The binder covered a mixed surface on an N-acetyltransferase domain-containing protein from the Patescibacteria group: strands bearing hydrophobic side chains, a neighbouring stretch rich in aromatic residues, and charged groups scattered around both. The structures and binding effects described here may look reasonable, but all were computed and none was measured.

Target sequence: MDKNYIIMNSIVIEKPTLDDVDTMFIWGEATPYLWATEETKWYPKDSIVRWITDPKDDVLLVARVNGKLAGMCMTNVLRDWALCTGLYVDEPYRKKGVGKKLIEEATYQLQKKGIPGMDLVVEVDNPNAVAFYKSCGFVQGYMFHWMYKPFTA

Starting minibinder, 92 residues: SEERVRAIFEKYAEKILEILEESPRLKKSKFSRAELRQIAKALLMLRFRLPRELPTVVAGFKAMRQALNELDQDEKEKIADAFDEMRAELKS

Here is the predicted structure of the unmutated complex.
């Protein structure tokens, strides 16, 4: 069997199933760059279940490498606008094209919906993520800085 | 014109805030009204790539991801309607 053919078929991008919920929750709860706030953190399991069960126009994807869950990409759709609200690749599968394949499939499905692009936000102190998204064809938008003035005693 | 764009932005930020405040699932969230306003503004700024001179809503950018997941389709359609209305006003 051709070694390249086996390698090319090792990454599958597909819809999540309910069997994926526990892992998706654990990944999100352990990954601060995905959190809404320090207090709220990641999505509750019930929200993940509802989203998988009835995604409507949203594009929910997981990656499997040789059948093992390797990553996730979640994109919210509001009519003609899309916001990627989470992208995660598990550590053993990083730097192997999993994240790029997730983005490529999301792009394909959004294009089929007639949506002209996909937005996301990422913290400026995450340079690996910024470099990754640029490699996927994202154009960096405006940057914002939080300014804080502590009052001295 | 910058003054006009700011007025349109604030008008639609308040419309989206009202939609967020009425969401049953967002009422269970710990977002304050001020945080919901930041979410509303972040949605508009990102949707329309508004100039950086407009108010900064850093916390809203992170929080809007979860807020969108908690909205039902009817609520998302109302926000999409607000986007379409704002686009039309910005063009005029």
């Amino acid at each position: 069997m051709d070694k390249n053919y086996i390698i090319m078929n090792s990454i599958v991008i597909e819809k999540p199933t309910l069997d994926d919920v526990d892992t998706m929750f654990i990944w999100g709860e352990a990954t601060p760059y995905l959190w809404a706030t320090e207090e709220t953190k990641w999505y509750p399991k019930d929200s993940i279940v509802r989203w998988i069960t009835d995604p409507k126009d949203d594009v929910l994807l997981v990656a499997r490498v040789n059948g093992k869950l390797a990553g996730m990409c979640m994109t919210n759709v509001l009519r003609d606008w899309a916001l990627c609200t989470g992208l995660y690749v598990d550590e053993p599968y990083r730097k192997k094209g999993v994240g790029k394949k997730l983005i490529e499939e999301a792009t394909y499905q959004l294009q089929k919906k007639g949506i002209p692009g996909m937005d996301l936000v990422v913290e400026v102190d995450n340079p690996n993520a910024v470099a990754f998204y640029k490699s996927c064809g994202f154009v960096q938008g405006y940057m914002f800085h939080w300014m804080y003035k502590p009052f001295t005693a | 014109s910058e003054e006009r764009v700011r007025a349109i932005f604030e008008k639609y930020a308040e419309k989206i805030l009202e939609i967020l405040e009425e969401s049953p699932r967002l009422k269970k969230s710990k977002f304050s009204r001020a945080e919901l306003r930041q979410i509303a503004k972040a949605l508009l700024m990102l949707r329309f790539r508004l100039p950086r001179e407009l108010p900064t809503v850093v916390a809203g950018f992170k929080a809007m991801r979860q807020a969108l997941n908690e909205l039902d389709q009817d609520e998302k359609e109302k926000i999409a309607d607000a986007f379409d209305e704002m686009r039309a006003e910005l063009k005029s």

At the start, binder helix 4 lay against the target's Leu83 and Val121 and reached to its Ala36 and Tyr43. Helix 3 leaned on target Trp81, while helix 5 covered target Leu78 and formed salt bridges with Asp58, Arg79 and Asp80. All mutations were made in the binder.

## Variant 1: R25Q and A80W

R25Q with A80W ranked lower than the starting design and was dropped. Binder Arg25 had rested against target Arg50 despite their like charges, and binder Ala80 against target Arg79. The variant could not be placed reliably on the target, so its new contacts were unknown. Tryptophan may have been too bulky, but neither mutation was tested alone.

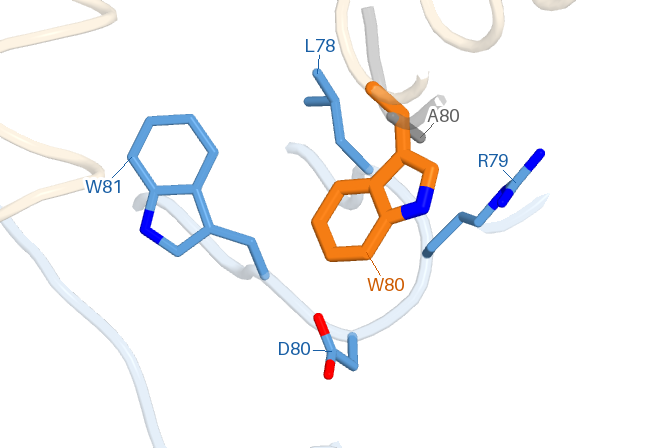
A80W beside target Leu78, Arg79, Asp80 and Trp81, with the old side chain gray, the new one orange and the target's residues blue. Only one of the repeated predictions is pictured each time, with dashes for its possible hydrogen bonds; the text counts only contacts that most of the models share.

## Variant 2: E70D

E70D left the ranking about where it was, and the starting design stayed. In helix 4, Glu70 had a salt bridge with target Arg50 and a hydrogen bond to target Ser47. The shorter aspartate kept only the salt bridge, suggesting that the hydrogen bond added little.

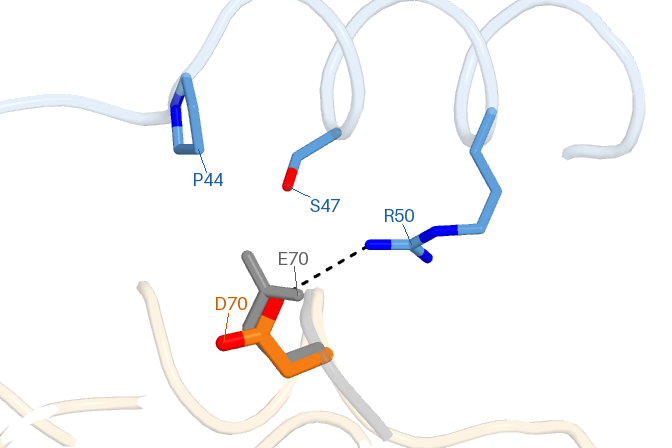
E70D with target Pro44, Ser47 and Arg50.

## Variant 3: F61Y

F61Y ranked higher and became the best design so far. Phe61, in helix 4, had touched target Val121 and Phe144, whereas tyrosine touched only Val121. Elsewhere, binder Lys62 reached target Ala36 and binder Glu77 gained a backbone hydrogen bond with target Arg79, while other contacts disappeared. These shifts did not clearly explain why the added hydroxyl helped.

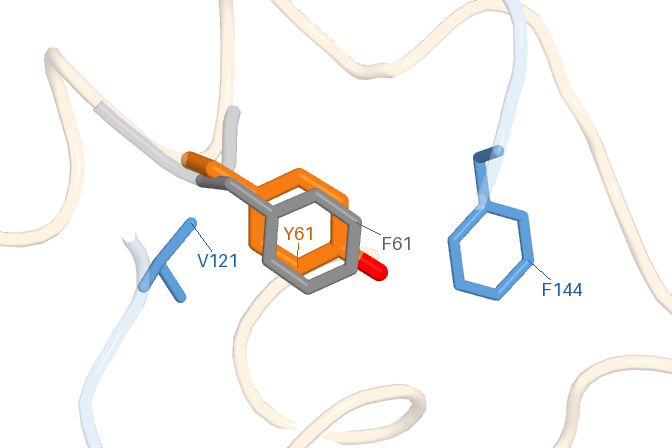
F61Y near target Val121 and Phe144.

## Variant 4: P51L and Q66F

Together, P51L and Q66F ranked far higher, and both were carried forward. Leu51, in a binder loop, lay against target Tyr142 and Phe144 as proline had, and nearby binder Pro55 now reached Phe144 too. In helix 4, Phe66 kept glutamine's contacts with target Ala36 and Tyr43 and added Thr40.

An aromatic ring plausibly suited that target loop better than a polar amide, which is costly to bury without hydrogen bonds. Leucine may also have let the binder loop settle more comfortably. This variant could not divide the credit.

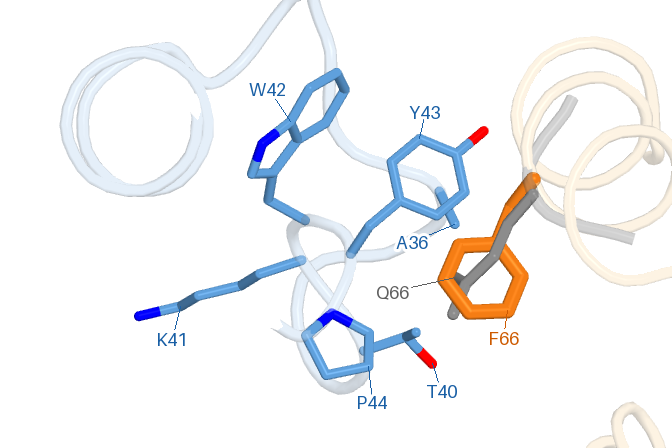
Q66F among target Ala36, Thr40, Trp42 and Tyr43.

## Variant 5: V58A

With V58A the design ranked lower, so valine stayed. Neither side chain at this loop position made lasting contact with the target, and the only gain was binder Val57 meeting target Phe144. The contacts left the result unexplained, though valine may have supported the binder's own structure.

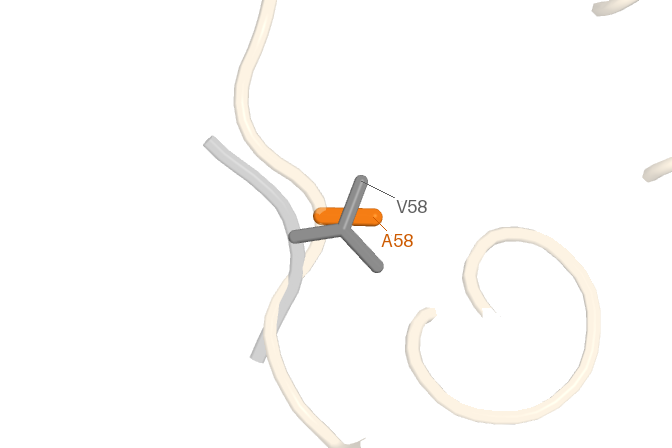
V58A, with no target residue near enough to be drawn.

## Variant 6: A59S and N69G

The pair A59S and N69G ranked higher, giving a new best design so far. Loop position 59 had no persistent target contact before or after. In helix 4, Asn69 had hydrogen-bonded to target Tyr43, Asn76 and Thr85 and touched Trp51, while glycine retained only the backbone hydrogen bond to target Arg50.

Meanwhile, binder Phe66 reached target Trp42, binder Arg65 met target Val121, and binder Ser29 gained a backbone hydrogen bond with target Thr40. Glycine usually destabilizes a helix, but removing a side chain may have let this one seat better. A contribution from Ser59 could not be excluded.

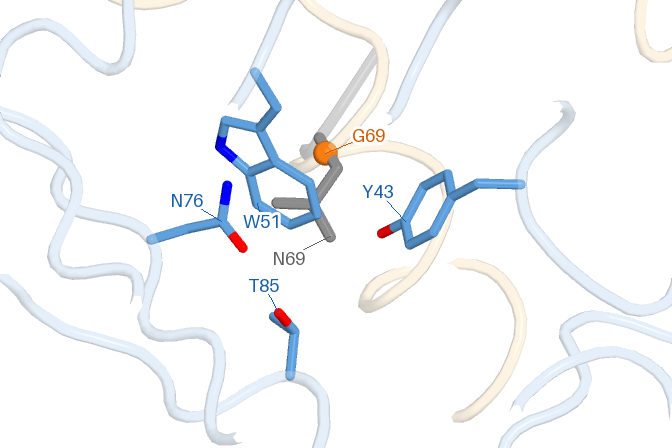
N69G with target Tyr43, Trp51, Asn76 and Thr85.

## Variant 7: L51I

L51I ranked about level with the best design so far and was not kept. Leucine had touched target Tyr142 and Phe144, while isoleucine touched only Phe144. This aromatic patch apparently tolerated a differently branched hydrophobic partner.

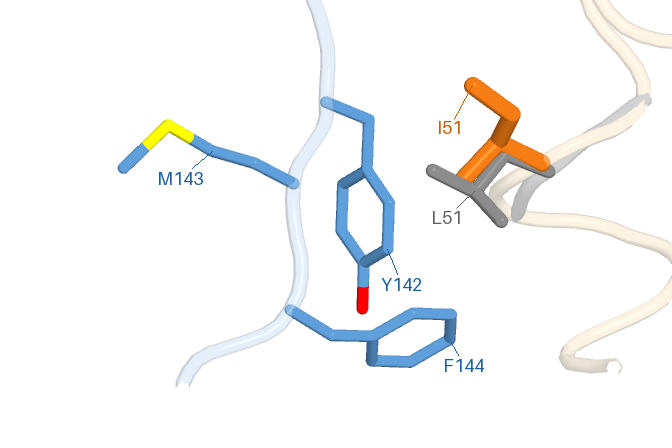
L51I beside target Tyr142, Met143 and Phe144.

## Variant 8: R47Q

R47Q ranked lower and was discarded. From helix 3, Arg47 had formed a salt bridge with target Asp80 and lain against target Trp81. Glutamine lost the bridge and only grazed the ring. Arginine probably suited this spot because it offered both a positive charge for the acid and a long side chain for the tryptophan.

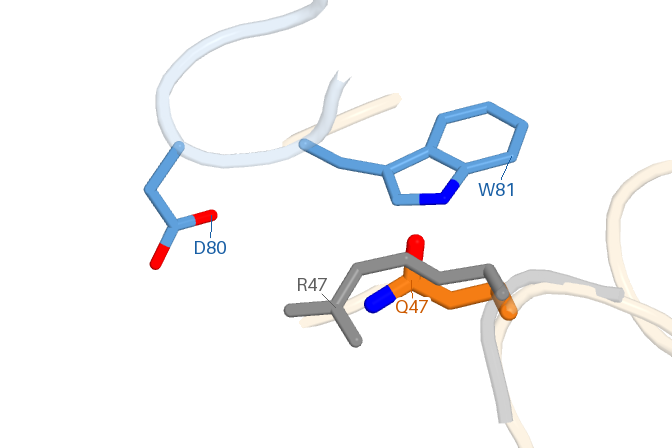
R47Q next to target Asp80 and Trp81.

## Variant 9: R87K

The ranking hardly moved with R87K, and arginine was retained. Arg87, in helix 5, had also formed a salt bridge with target Asp80, which lysine scarcely reached. This bridge seemed more dispensable than the contacts of binder Arg47, although both involved the same acid.

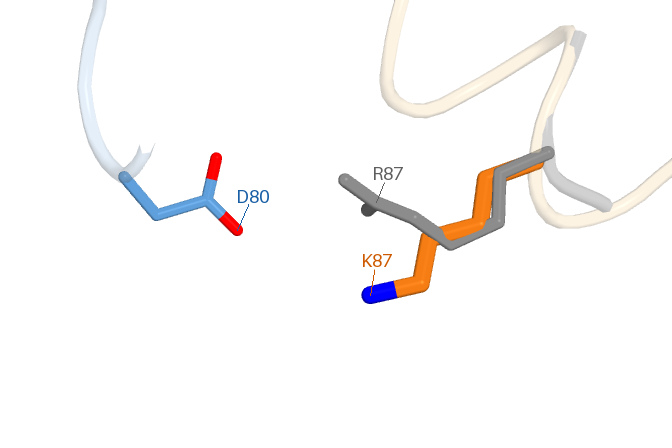
R87K and target Asp80.

## Variant 10: E77D and F83I

Combining E77D with F83I gave a design that ranked lower, and neither was kept. In helix 5, Glu77's salt bridge with target Arg79 gave way to a backbone hydrogen bond. Binder Phe83 had covered target Leu78 and Trp81, whereas isoleucine only brushed Leu78. Binder Leu51 and Arg52 also lost touch with target Tyr142. Either shortened side chain, or both, could have been responsible.

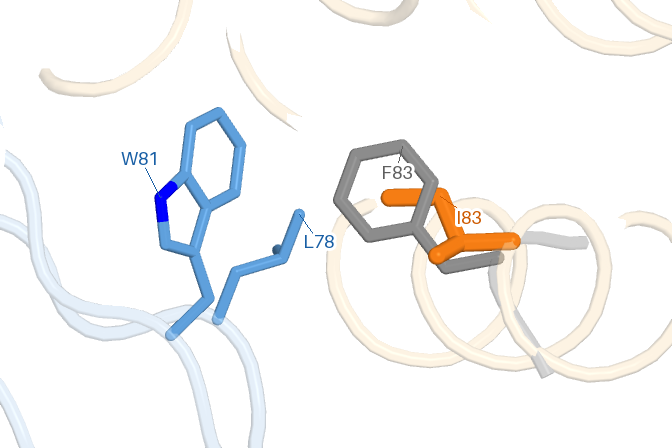
F83I near target Leu78 and Trp81.

## Variant 11: F66V

F66V ranked far lower, so phenylalanine stayed. Valine still touched target Ala36, Trp42 and Tyr43 and kept the backbone hydrogen bond to Tyr43, but it lost Thr40. Binder Lys62 also lost its hydrogen bond to the backbone of target Pro32.

This single mutation showed how much position 66 mattered to the predicted binding. A small hydrophobic group probably could not fill the space that the ring occupied, and valine's branching near the backbone is also less favorable in a helix.

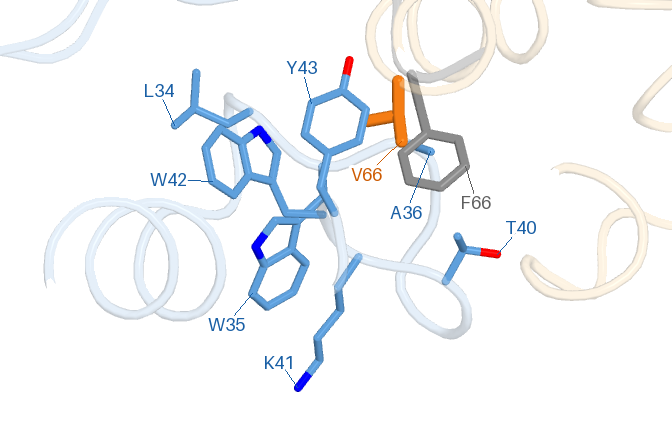
F66V among target Ala36, Thr40, Trp42 and Tyr43.

## Variant 12: V5L and L46M

V5L plus L46M made no real difference to the ranking, and both were set aside. Position 5, in helix 1, had no stable target contact with either residue. In helix 3, Met46 kept leucine's contacts with target Trp81, Asp119 and Val121 and added Leu120, while binder Met64 lost Val121. The gain and loss may have cancelled.

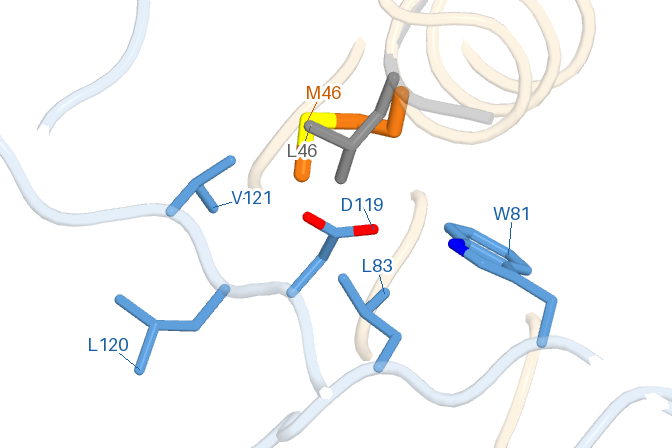
L46M with target Trp81, Asp119, Leu120 and Val121.

## Variant 13: L68V

L68V ranked about the same and was not adopted. Leu68, in helix 4, had touched target Asn76, Leu78 and Leu83, with a backbone hydrogen bond to Asn76. Valine gave up that bond and exchanged Leu78 for target Thr85. A smaller aliphatic residue seemed able to find comparable packing on these strands.

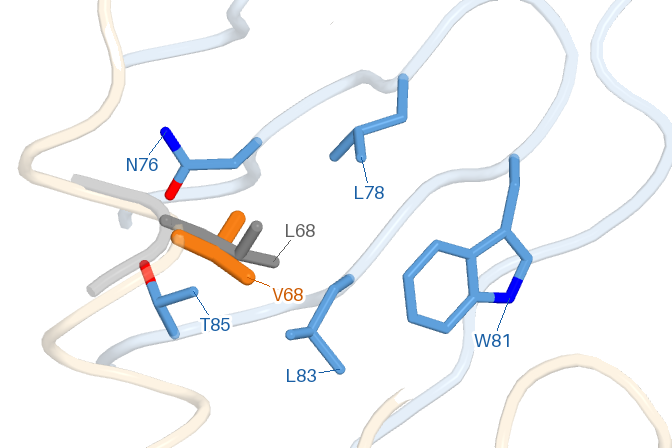
L68V beside target Asn76, Leu78, Leu83 and Thr85.

## Variant 14: L43A

After L43A the ranking was essentially unchanged, and leucine remained. Leu43, in helix 3, had rested on target Trp81, which alanine hardly touched. Binder Leu68 picked up a contact with that ring, which may have compensated.

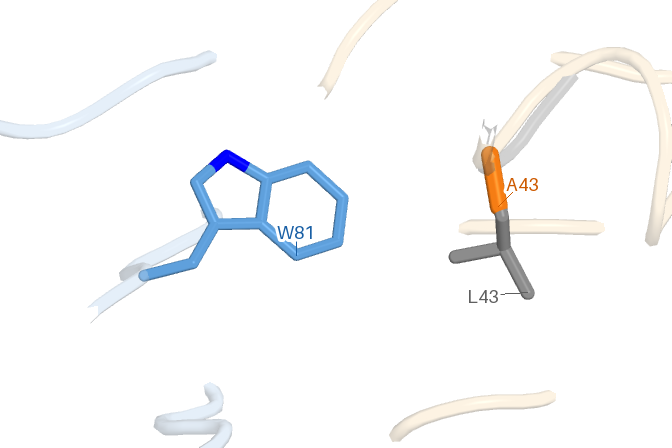
L43A and target Trp81.

## Variant 15: L51P and K76R

The variant carrying L51P and K76R ranked lower and went no further. In helix 5, Arg76 reproduced lysine's contacts with the target: the Asp58 salt bridge, the hydrogen bond to the Val77 backbone and the packing against Leu78. The restored Pro51, however, lost target Phe144 and only skimmed Tyr142, and binder Arg52 and Pro55 lost their hold on the same patch. That made proline the likelier cause, although it was not isolated.

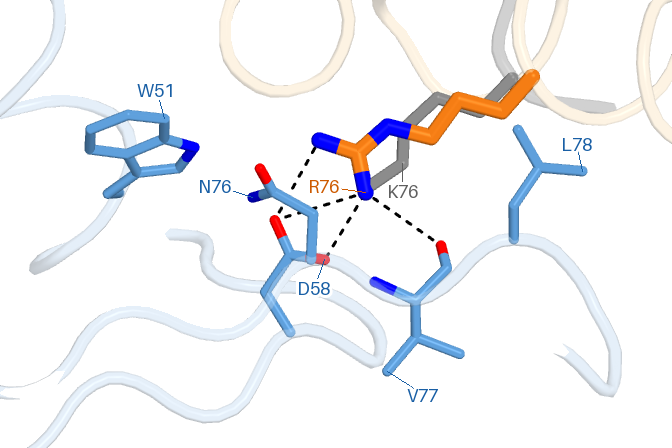
K76R with target Asp58, Val77 and Leu78.

## Variant 16: L51I and L68W

Pairing L51I with L68W ranked lower, leaving the best design so far in place. Ile51 touched both target Tyr142 and Phe144 this time. Trp68 kept target Leu78 and Leu83 and reached Trp81, but lost Asn76. Binder Met64 came away from target Leu83 and Val121, and binder Phe66 from target Trp42. Since L51I alone had been neutral, the large indole probably did the harm by displacing its neighbours on helix 4.

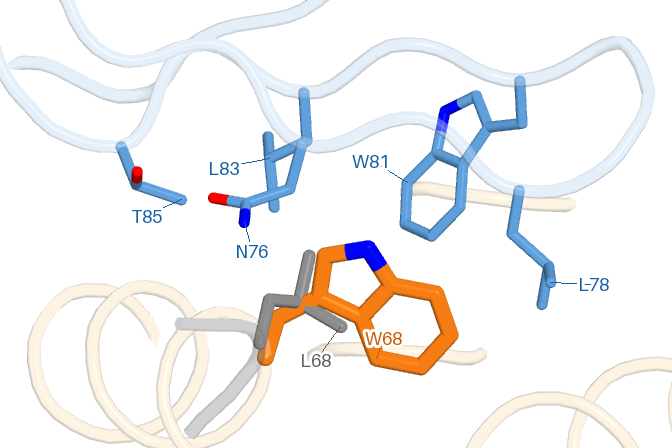
L68W among target Asn76, Leu78, Trp81 and Leu83.

## Variant 17: F31W

F31W ranked neither clearly higher nor lower and was left out. Phe31, in a binder loop, had only glancing contact with target Ala36, Thr37 and Thr40. Tryptophan settled against Ala36 and Thr40 and hydrogen-bonded to the latter. However, binder Ser29 lost its own bond to Thr40 and binder Met64 left target Val121, perhaps offsetting the gain.

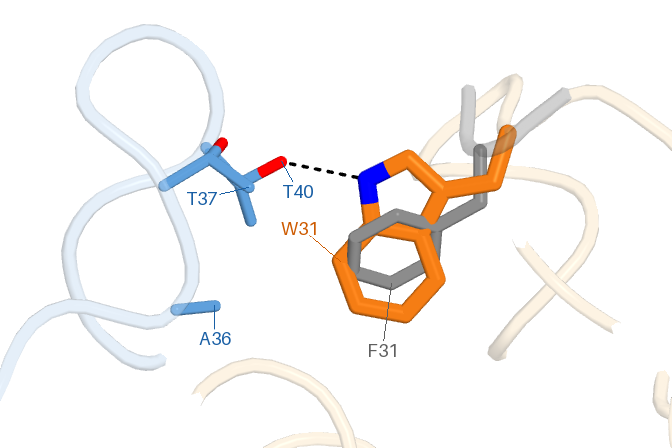
F31W near target Ala36, Thr37 and Thr40.

## Variant 18: F83V

F83V ranked on a par with the best design so far and was not taken up. Valine made no lasting target contact where phenylalanine had covered target Leu78 and Trp81, although binder Ala80 now reached Leu78. The ring thus seemed dispensable, which pointed toward E77D or the combination as the problem in variant 10, without proving it.

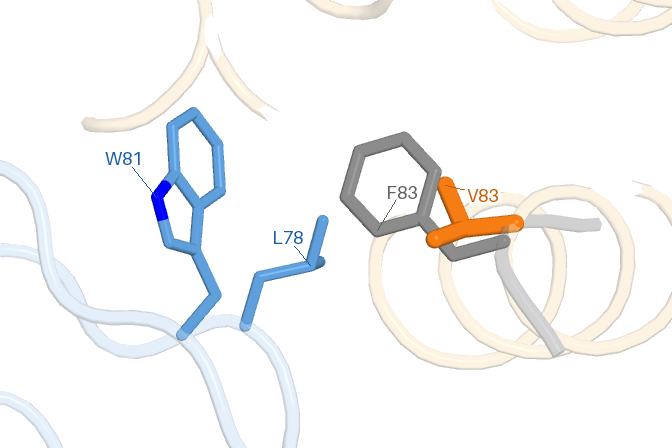
F83V beside target Leu78 and Trp81.

## The final design and what the target wants

The best design overall was variant 6, which carried P51L, A59S, F61Y, Q66F and N69G. It ranked far higher than the start, and its interface was predicted with confidence.

Final sequence: SEERVRAIFEKYAEKILEILEESPRLKKSKFSRAELRQIAKALLMLRFRLLRELPTVVSGYKAMRFALGELDQDEKEKIADAFDEMRAELKS

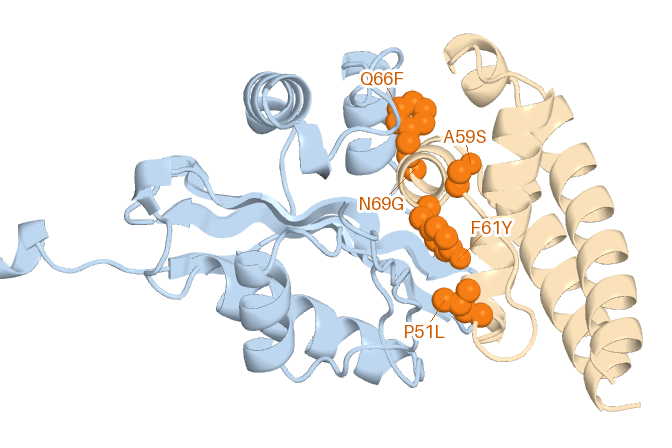
The whole final complex, with the target pale blue, the binder pale orange and the side chains that differ from the start as orange spheres.

The predictions favored an interface centred on binder helix 4, above all an aromatic ring at position 66 against target Ala36, Thr40, Trp42 and Tyr43. On that helix they also preferred tyrosine to phenylalanine at 61, accepted leucine or valine at 68, and favored glycine at 69 when it came with serine at loop position 59. Elsewhere, they favored leucine or isoleucine at binder position 51, by target Tyr142 and Phe144, and arginine at 47 for target Asp80 and Trp81. Binder positions 31, 43, 46, 70, 83 and 87 each tolerated a substitution without benefit.

The clearest things to avoid for predicted binding were valine at 66, glutamine at 47 and alanine at 58, even though the last made no sustained contact with the target. Tryptophan at 68 or 80, proline at 51 and aspartate at 77 also looked unfavorable, with less certainty, because each was introduced alongside another mutation.